This is a nanobody design problem against a carrier domain-containing protein from Bacteria. Residues are numbered sequentially along each chain.

Target: MSNSVQTQTSTQEELEQWVLTTCRDLGLTVETAADDFFEAGGTSLTAIRLIAQAEETYGEDALTPDDLFARSAVRDIAASILQNDRD

Starting nanobody, the first baseline: QVQLVESGGGLVQAGGSLRLSCAASGYTFSIYAMGWYRQAPGKERELVAGIVSFSGSTYYADSVKGRFTISRDNAKNTVYLQMNSLKPEDTAVYYCAAIADDGNIKKYWGQGTQVTVSS

Predicted complex (target, then binder):
């Protein structure tokens, strides 16, 4: 079994949309990239789930607890995922 | 209730420095992170710098890297933003924010402090 798993580097805009969709699936009330994970109803449980889903989608350490707590707006979470992909 | 009190804003000439302070009080359990946001007229509020309480990890907006430094005094639950090489583009209201557990995790905001950089 062999396949190519090369994926394009996601753009900031694509990651913002992913974060919005994922947060809504977790039950948060987010509408724009300016909205904040914790202001939208984020909890320790949903934070763990968001981190896990980011790692599942974008790879190991795609989003860390430090990233999320330091920069919790949707656009900043997306920026963290983008930056960690480049590291 | 958690309260955040900013100080240190003001008017400064381009190339100058300011140091902002934000003291947190009234929390019940813990503060997980603190940071500084800014909002210029007609623009969205943006993160400037953040610091995570338990790891000490720091984060900066690209526009301020190398010029601004965030630091924390753990004994006082106070964060500082040292702002060097200030530019007119740095003019904004600067807000302190904290993610704290006061029964539930919430994000808290200070009242804001004006920073004005003249040319």
């Amino acid at each position: 079994m062999s396949n190519s798993v090369q994926t394009q580097t996601s753009t900031q805009e694509e990651l913002e949309q992913w974060v919005l969709t994922t947060c809504r699936d977790l039950g948060l009330t987010v509408e724009t990239a300016a909205d904040d994970f914790f202001e939208a109803g984020g909890t320790s449980l949903t934070a763990i789930r968001l981190i896990a889903q980011a790692e599942e989608t974008y790879g190991e350490d795609a989003l860390t607890p430090d990233d999320l707590f330091a920069r919790s707006a949707v656009r900043d979470i997306a920026a963290s995922i983008l930056q960690n992909d480049r590291d | 209730q958690v309260q955040l009190v900013e100080s240190g804003g003001g008017l400064v000439q381009a190339g100058g420095s300011l140091r902002l302070s934000c003291a947190a009080s009234g929390y019940t359990f813990s503060i997980y992170a603190m940071g500084w946001y800014r909002q210029a007229p007609g623009k969205e509020r943006e993160l400037v710098a953040g610091i995570v309480s338990f790891s000490g990890s720091t984060y900066y907006a690209d526009s301020v890297k190398g010029r601004f430094t965030i630091s924390r005094d753990n004994a006082k639950n106070t964060v500082y933003l040292q702002m060097n090489s200030l530019k007119p583009e740095d003019t904004a209201v600067y807000y302190c924010a904290a993610i704290a557990d006061d029964g539930n995790i919430k994000k808290y905001w200070g009242q804001g402090t004006q920073v004005t950089v003249s040319s």

Nothing here has been measured in a binding experiment; every structure and every effect is a computed prediction.

## K107R

Tell me what K107R does to the nanobody's predicted affinity for the target.

It lowers it, by a large margin, so the baseline keeps K107. This CDR3 lysine lies against the target's D36 and E39, forms a salt bridge with D36 and hydrogen-bonds to S72. For R107 the model finds no placement it trusts, so the new contacts can't be read. Both side chains are positively charged, so charge alone doesn't explain the drop; arginine's larger, differently shaped head group may suit this spot less well.

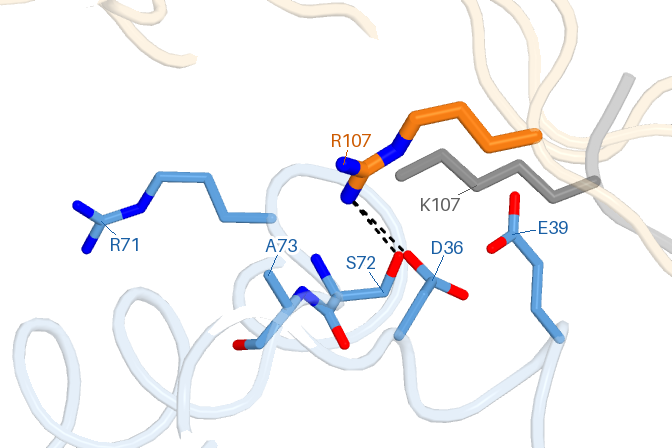
The K107R replacement near target residues D36, E39 and S72, with the old side chain in gray, the new one in orange and the target's residues in blue. Throughout, dashed lines are the polar contacts of just the one model drawn; the text goes by what most predictions agree on, which may be fewer bonds.

## G50A/Y59F

Does G50A/Y59F strengthen how the binder is predicted to hold onto the target?

Yes, predicted binding gets stronger, and both replacements enter the baseline. The two positions are in CDR2. G50 only grazes the target's A70, while A50 makes a proper contact with it. Y59 touches D66, D67, A70 and R71 and hydrogen-bonds to D67; F59 gives up those hydrogen bonds and the D67 contact but still rests against D66, A70 and R71. The added methyl group at 50 may help cover A70, though the pair is tested together and neither change can claim the gain.

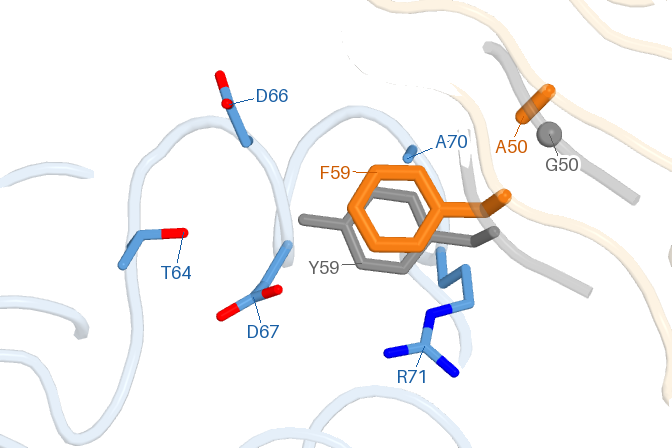
The Y59F and G50A replacements near target residues D66, D67, A70 and R71.

## V52K/F59Q

Does V52K/F59Q favour predicted binding or disfavour it?

It disfavours it strongly, and the baseline stands. In CDR2, V52 lies against the target's D66 and A70, and F59 covers D66, A70 and R71. The model can't place K52 or Q59 with any confidence, so their contacts remain unknown. A plausible reason is that two hydrophobic side chains give way to a charged one and a polar one beside A70, but this design doesn't show which replacement costs more.

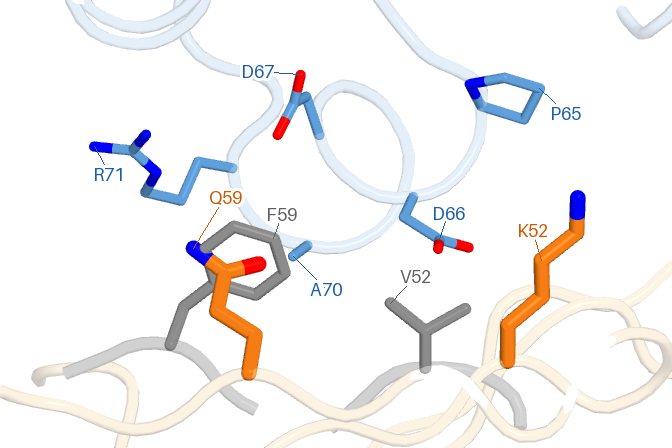
The V52K and F59Q replacements near target residues D66, A70 and R71.

## F59Y/K107R

Suppose the baseline acquires F59Y/K107R. Which way would predicted binding move?

Downward, most likely, so F59 and K107 both stay. Y59 regains a hydrogen bond to the target's D67 and touches D67, A70 and R71, but no longer D66. R107 keeps everything K107 has: the salt bridge with D36, the hydrogen bond to S72 and the contact with E39. Nearby, the binder's F54 loses its contact with P65. These contacts don't explain the drop well, and the pair can't be separated, although K107R also does badly alone in the starting nanobody.

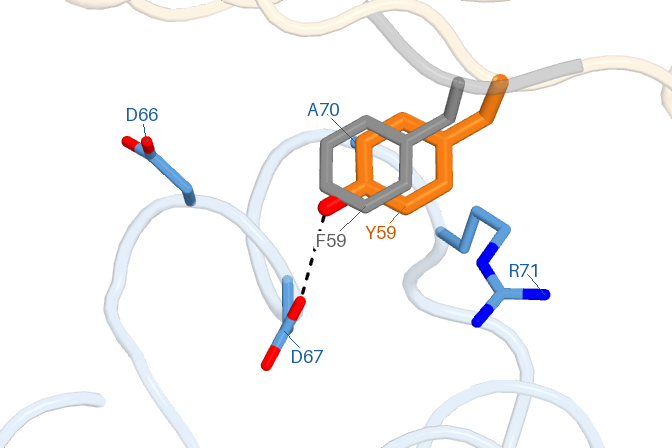
The F59Y replacement near target residues D66, D67, A70 and R71.

## S57Y

Would the binder be predicted to bind better or worse after S57Y?

Better, and Y57 joins the baseline. S57, in CDR2, touches the target's D66 and hydrogen-bonds to it. Y57 drops that hydrogen bond but lies across both D66 and A70. Its neighbours adjust: V52 gains a contact with F69, while F59 keeps R71 and lets go of D66 and A70. The likely benefit is size, since a broad aromatic ring can cover more of this surface than a small serine.

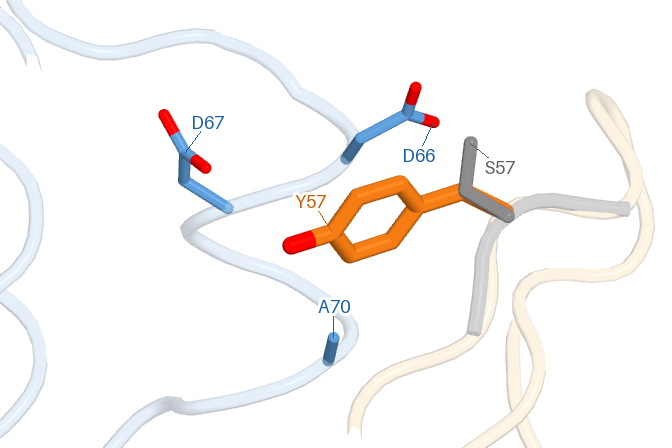
The S57Y replacement near target residues D66, D67 and A70.

## I105L

Tell me what I105L does to predicted affinity for the target.

It raises it, and L105 is carried forward. This CDR3 position faces the target's F38 and T43. I105 also touches S44, a contact L105 gives up, so the contact list gets shorter while the prediction improves. The contacts therefore don't explain the gain. Leucine and isoleucine are equally greasy and differ only in where they branch, so a slightly better fit of shape is a reasonable guess and no more.

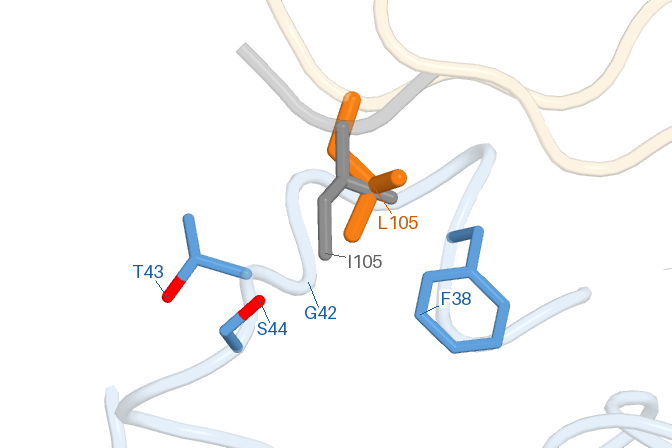
The I105L replacement near target residues F38, T43 and S44.

## S55G

Does S55G strengthen the binder's predicted hold on the target?

No, predicted binding becomes much weaker, and the baseline keeps S55. This small CDR2 serine hydrogen-bonds to the target's D66. Glycine has no side chain to do that, and G55 makes no lasting contact of its own. The disturbance spreads, too: the binder's F54 loses its contacts with P65 and F69. The lost hydrogen bond probably accounts for part of the damage, and glycine's extra flexibility in the loop may add to it.

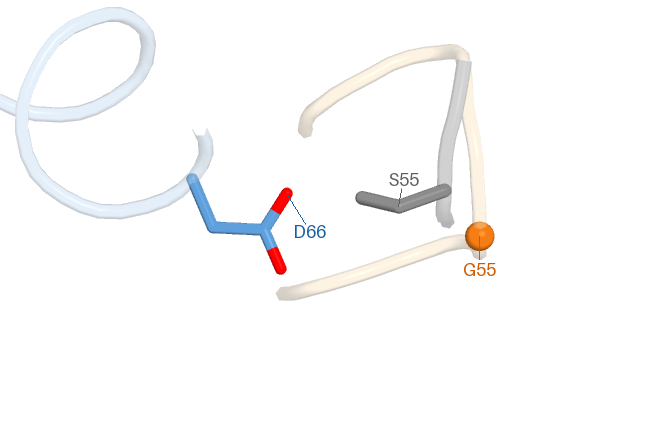
The S55G replacement near target residue D66.

## A50F

Does A50F favour predicted binding or disfavour it?

It disfavours it, so A50 remains in the baseline. Alanine and phenylalanine both rest against the target's A70, and no other contact is seen to change. The contact list alone would call this a draw. The plainest inference is size: a large ring has to fit where a single methyl group sat, and that may carry a cost the contacts don't show.

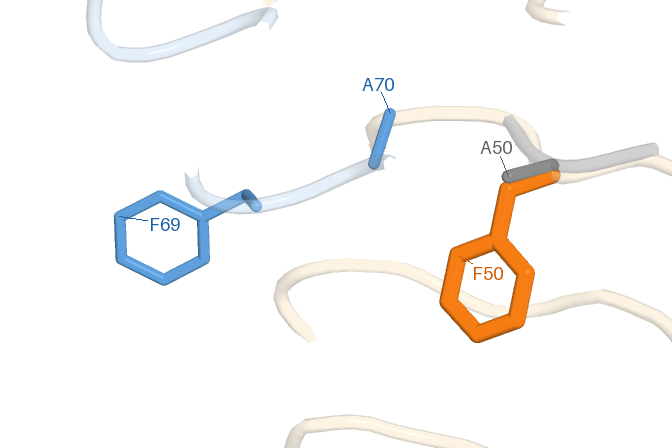
The A50F replacement near target residues F69 and A70.

## L105V

In a hypothetical where the baseline acquires L105V, which direction would predicted binding take?

Sharply downward, and L105 stays. In CDR3, L105 reaches both F38 and T43 on the target. V105 still touches F38 but loses T43. Valine is just as hydrophobic but shorter, so it probably leaves part of this surface uncovered.

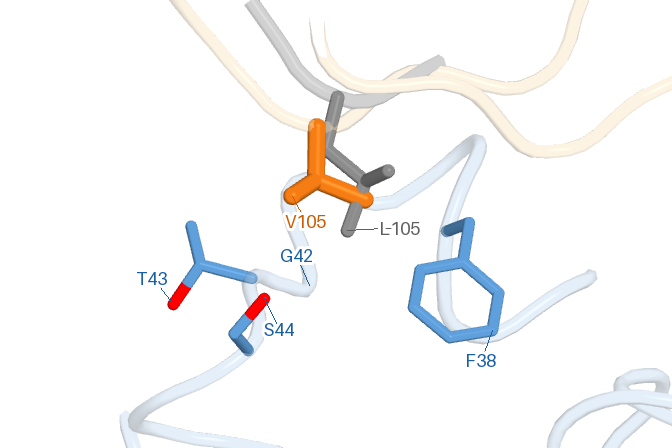
The L105V replacement near target residues F38 and T43.

## A50G/I99T

Would predicted binding be better or worse after A50G/I99T?

Much worse, and neither replacement is kept. G50 loses the contact A50 has with the target's A70. In CDR3, T99 still touches F38 and F69, just as I99 does, and the binder's V52 picks up a contact with D66. Two small losses of hydrophobic character, a methyl group at 50 and a greasier side chain at 99, may add up here. The design doesn't reveal how the harm divides between them.

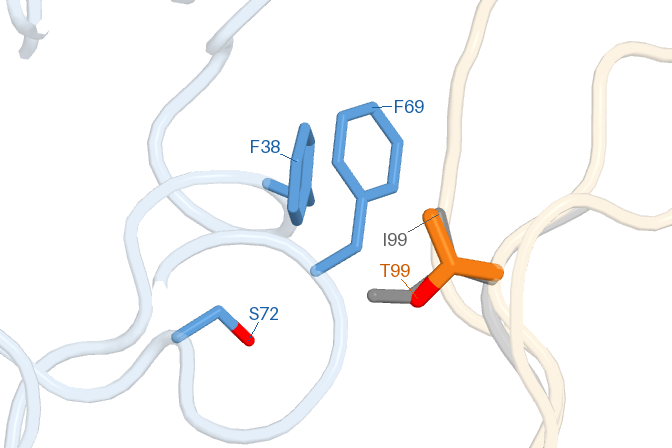
The I99T replacement near target residues F38 and F69.

## A50D

Tell me what A50D does to the predicted affinity.

It lowers it greatly, so the baseline is unchanged. A50 sits snugly against the target's A70, whereas D50 just brushes F69 and A70. Contacts farther away vanish as well: E44's salt bridge with R75, L47's contact with R71 and K107's hydrogen bond to S72. A negative charge is a poor match for hydrophobic A70, and the acidic D66 and D67 close by probably make it less welcome still.

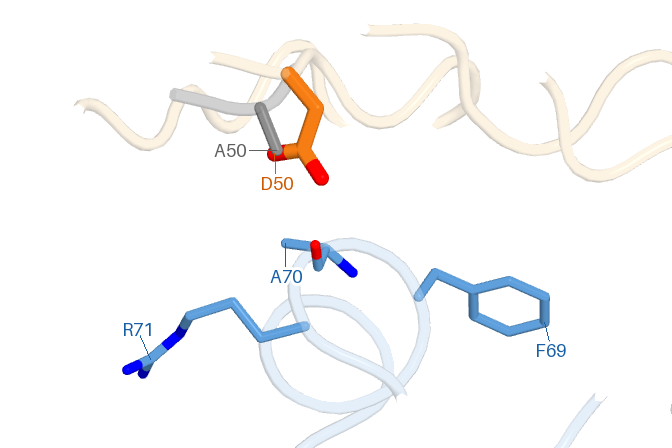
The A50D replacement near target residues F69, A70 and R71.

## S55K

Does S55K strengthen predicted binding, given that S55 faces an acidic residue?

No, predicted binding gets far weaker, and S55 is retained. S55 hydrogen-bonds to the target's D66, so a positively charged lysine might look like an attractive partner. The model, however, gives K55 no dependable position, and whether it ever meets D66 is unclear. Lysine is much longer than serine, so a lack of room is possible, but the contacts can't confirm it.

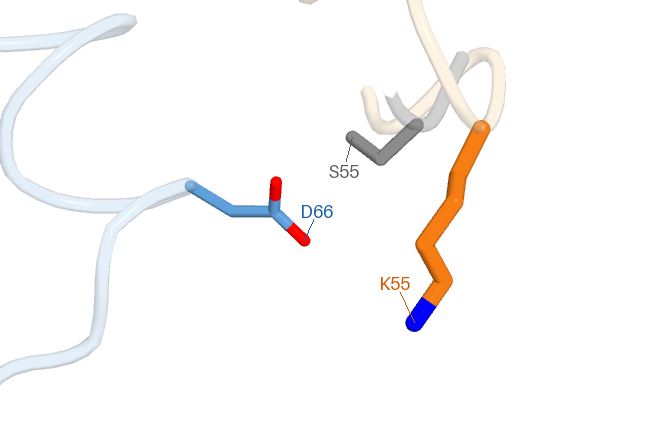
The S55K replacement near target residue D66.

## Y57S/F59Y

Does Y57S/F59Y favour predicted binding or disfavour it?

It disfavours it, and Y57 and F59 both stay. On paper the new contacts look rich. S57 hydrogen-bonds to the target's D66, while Y59 hydrogen-bonds to D67 and touches D66, D67, A70 and R71. Against that, Y57's cover of D66 and A70 disappears, V52 trades F69 for D66, and F54 lets go of P65. Extra hydrogen bonds evidently don't guarantee a better prediction, perhaps because polar groups must give up water to form them. The two changes can't be judged separately.

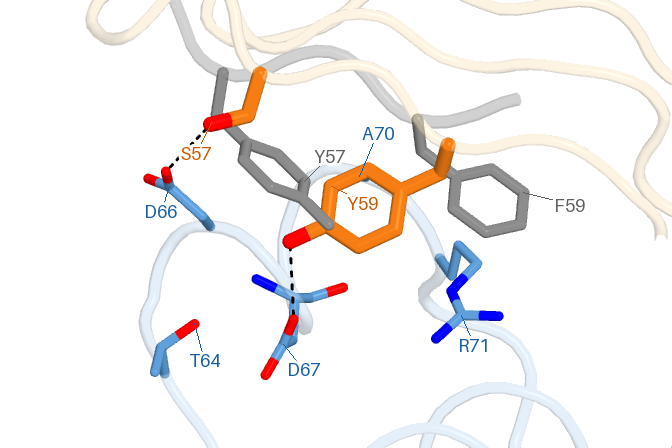
The F59Y and Y57S replacements near target residues D66, D67, A70 and R71.

## L105W

If the baseline acquires L105W, where would predicted binding go?

Down, most likely, so L105 holds its place. W105 keeps the contacts with the target's F38 and T43 and adds S44 and F69. More contacts, then, come with a poorer prediction. Tryptophan is far bulkier than leucine, and fitting it in may cost more than the added touches return.

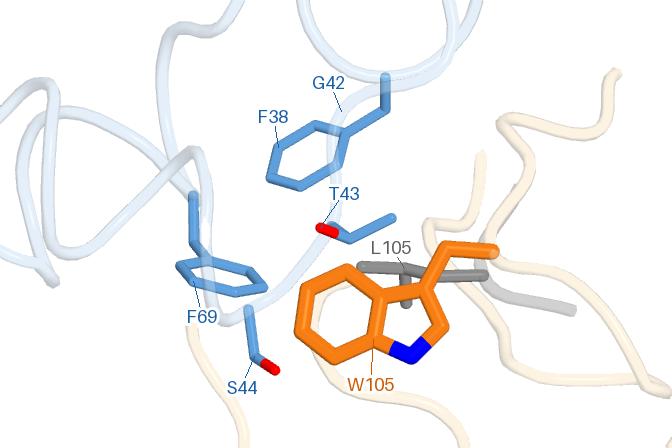
The L105W replacement near target residues F38, T43, S44 and F69.

## V52K

Would the binder be predicted to bind better or worse with V52K as the only replacement?

Much worse, and V52 remains. V52 rests against the target's F69 and A70. K52 turns to D66 instead and forms a salt bridge there, and Y57 gains a hydrogen bond to D67. The price is paid in hydrophobic contact: K52 leaves F69 and A70, A33 loses F69, and F54 loses both P65 and F69. The new salt bridge probably doesn't make up for that greasy cover.

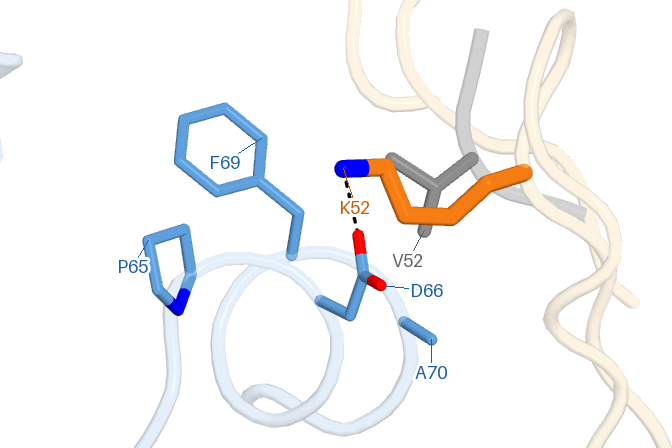
The V52K replacement near target residues D66, F69 and A70.

## V52I/Y57S

Tell me what V52I/Y57S does to predicted affinity for the target.

It lowers it by a wide margin, and the baseline keeps V52 and Y57. I52 retains F69 and A70 and adds D66. S57 swaps Y57's contacts with D66 and A70 for a hydrogen bond to D66, and F59 moves back onto D66 and A70. Losing the tyrosine's broad surface may matter, but the contacts don't account for so large a fall, and isoleucine's share in it is unknown.

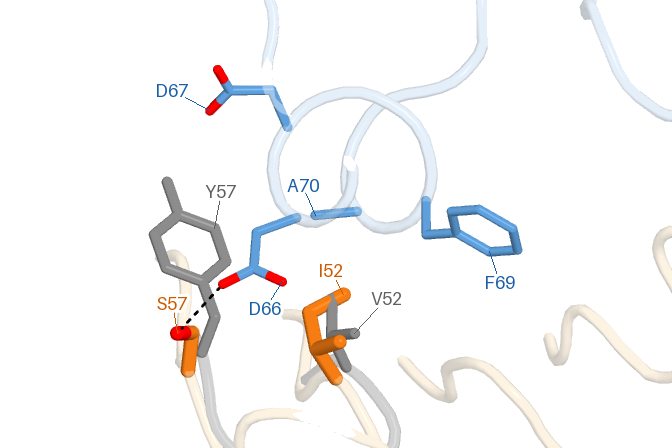
The V52I and Y57S replacements near target residues D66, F69 and A70.

## Y32R

Does Y32R strengthen the predicted grip on the target?

No, it weakens it, so Y32 stays. This CDR1 residue lies against the target's F69, and R32 still touches the same residue. What changes is the character of the contact: an aromatic ring facing another aromatic ring gives way to a charged, flexible chain, which is probably a less favourable partner for F69.

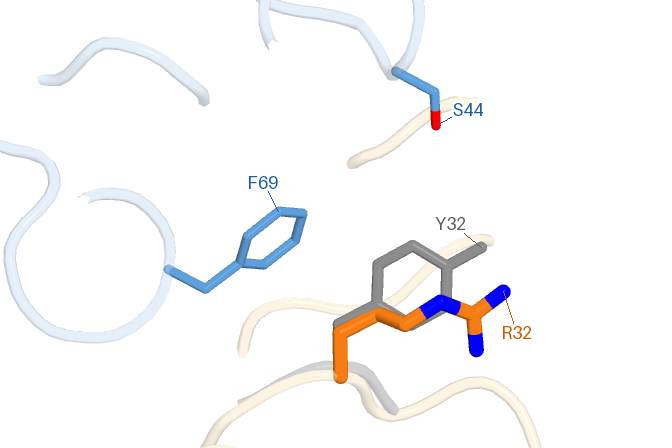
The Y32R replacement near target residues S44 and F69.

## I99W/L105Y

Does I99W/L105Y favour predicted binding or disfavour it?

It disfavours it heavily, and the baseline is left as it was. I99 touches the target's F38 and F69, and L105 touches F38 and T43. The model reaches no reliable placement for W99 or Y105, so there are no new contacts to compare. Two large aromatic side chains replacing two medium-sized ones may simply crowd this part of CDR3, though neither can be blamed individually.

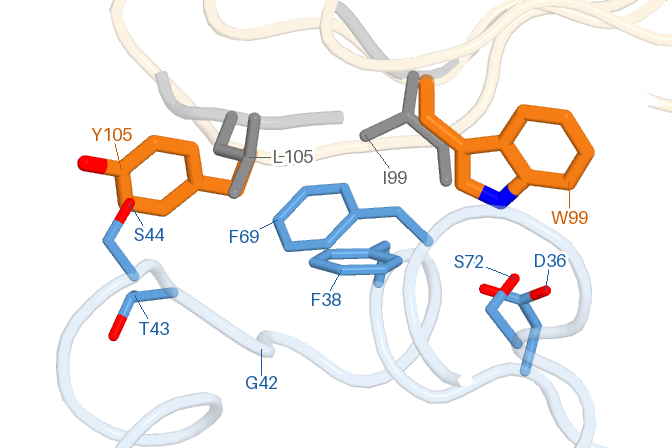
The I99W and L105Y replacements laid onto the earlier design's pose, near target residues F38, T43 and F69.

## The final design and what the target wants

The overall best is the starting nanobody with G50A/S57Y/Y59F/I105L, and it is predicted to bind far better than the start.

Final design: QVQLVESGGGLVQAGGSLRLSCAASGYTFSIYAMGWYRQAPGKERELVAAIVSFSGYTFYADSVKGRFTISRDNAKNTVYLQMNSLKPEDTAVYYCAAIADDGNLKKYWGQGTQVTVSS

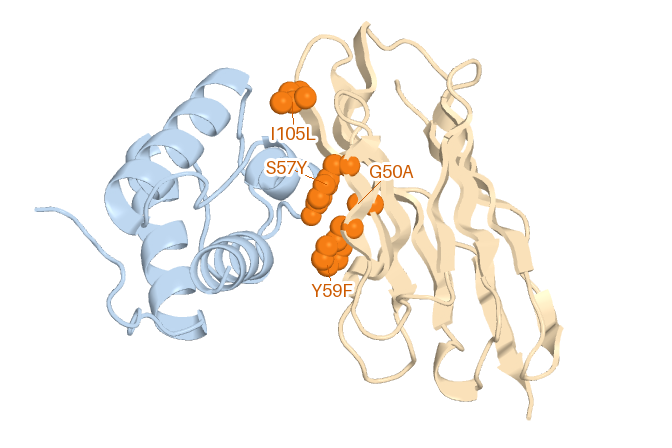
The whole final complex, with the target in pale blue, the binder in pale orange and the side chains that differ from the start as orange spheres.

The predictions favour a hydrophobic centre with a few well-placed polar contacts around it. Around the target's F38, T43, F69 and A70, side chains of the right size matter most. Position 105 wants leucine: isoleucine, valine and tryptophan all do worse there. Position 50 suits alanine, since phenylalanine and aspartate both hurt; glycine looks poorer too, but is only compared alongside other changes. V52 should stay hydrophobic, as lysine is costly even with a salt bridge to D66. Y32 is preferred to arginine against F69.

At 57, tyrosine beats serine when tested alone. Phenylalanine at 59 belongs to the best design, but it is never tested apart from other changes, so its own value stays open. The same caution applies to I99, whose replacements always come in pairs.

The polar positions are just as particular. S55, which hydrogen-bonds to D66, tolerates neither glycine nor lysine. K107, which bridges to D36, isn't matched by arginine. E44, paired with R75, and W109, hydrogen-bonded to E39, are never varied, so their importance is only suggested by their contacts.

What to avoid, on these predictions, is putting charge into the hydrophobic centre, adding bulk at 50 or 105, and judging a replacement by its number of contacts or hydrogen bonds alone.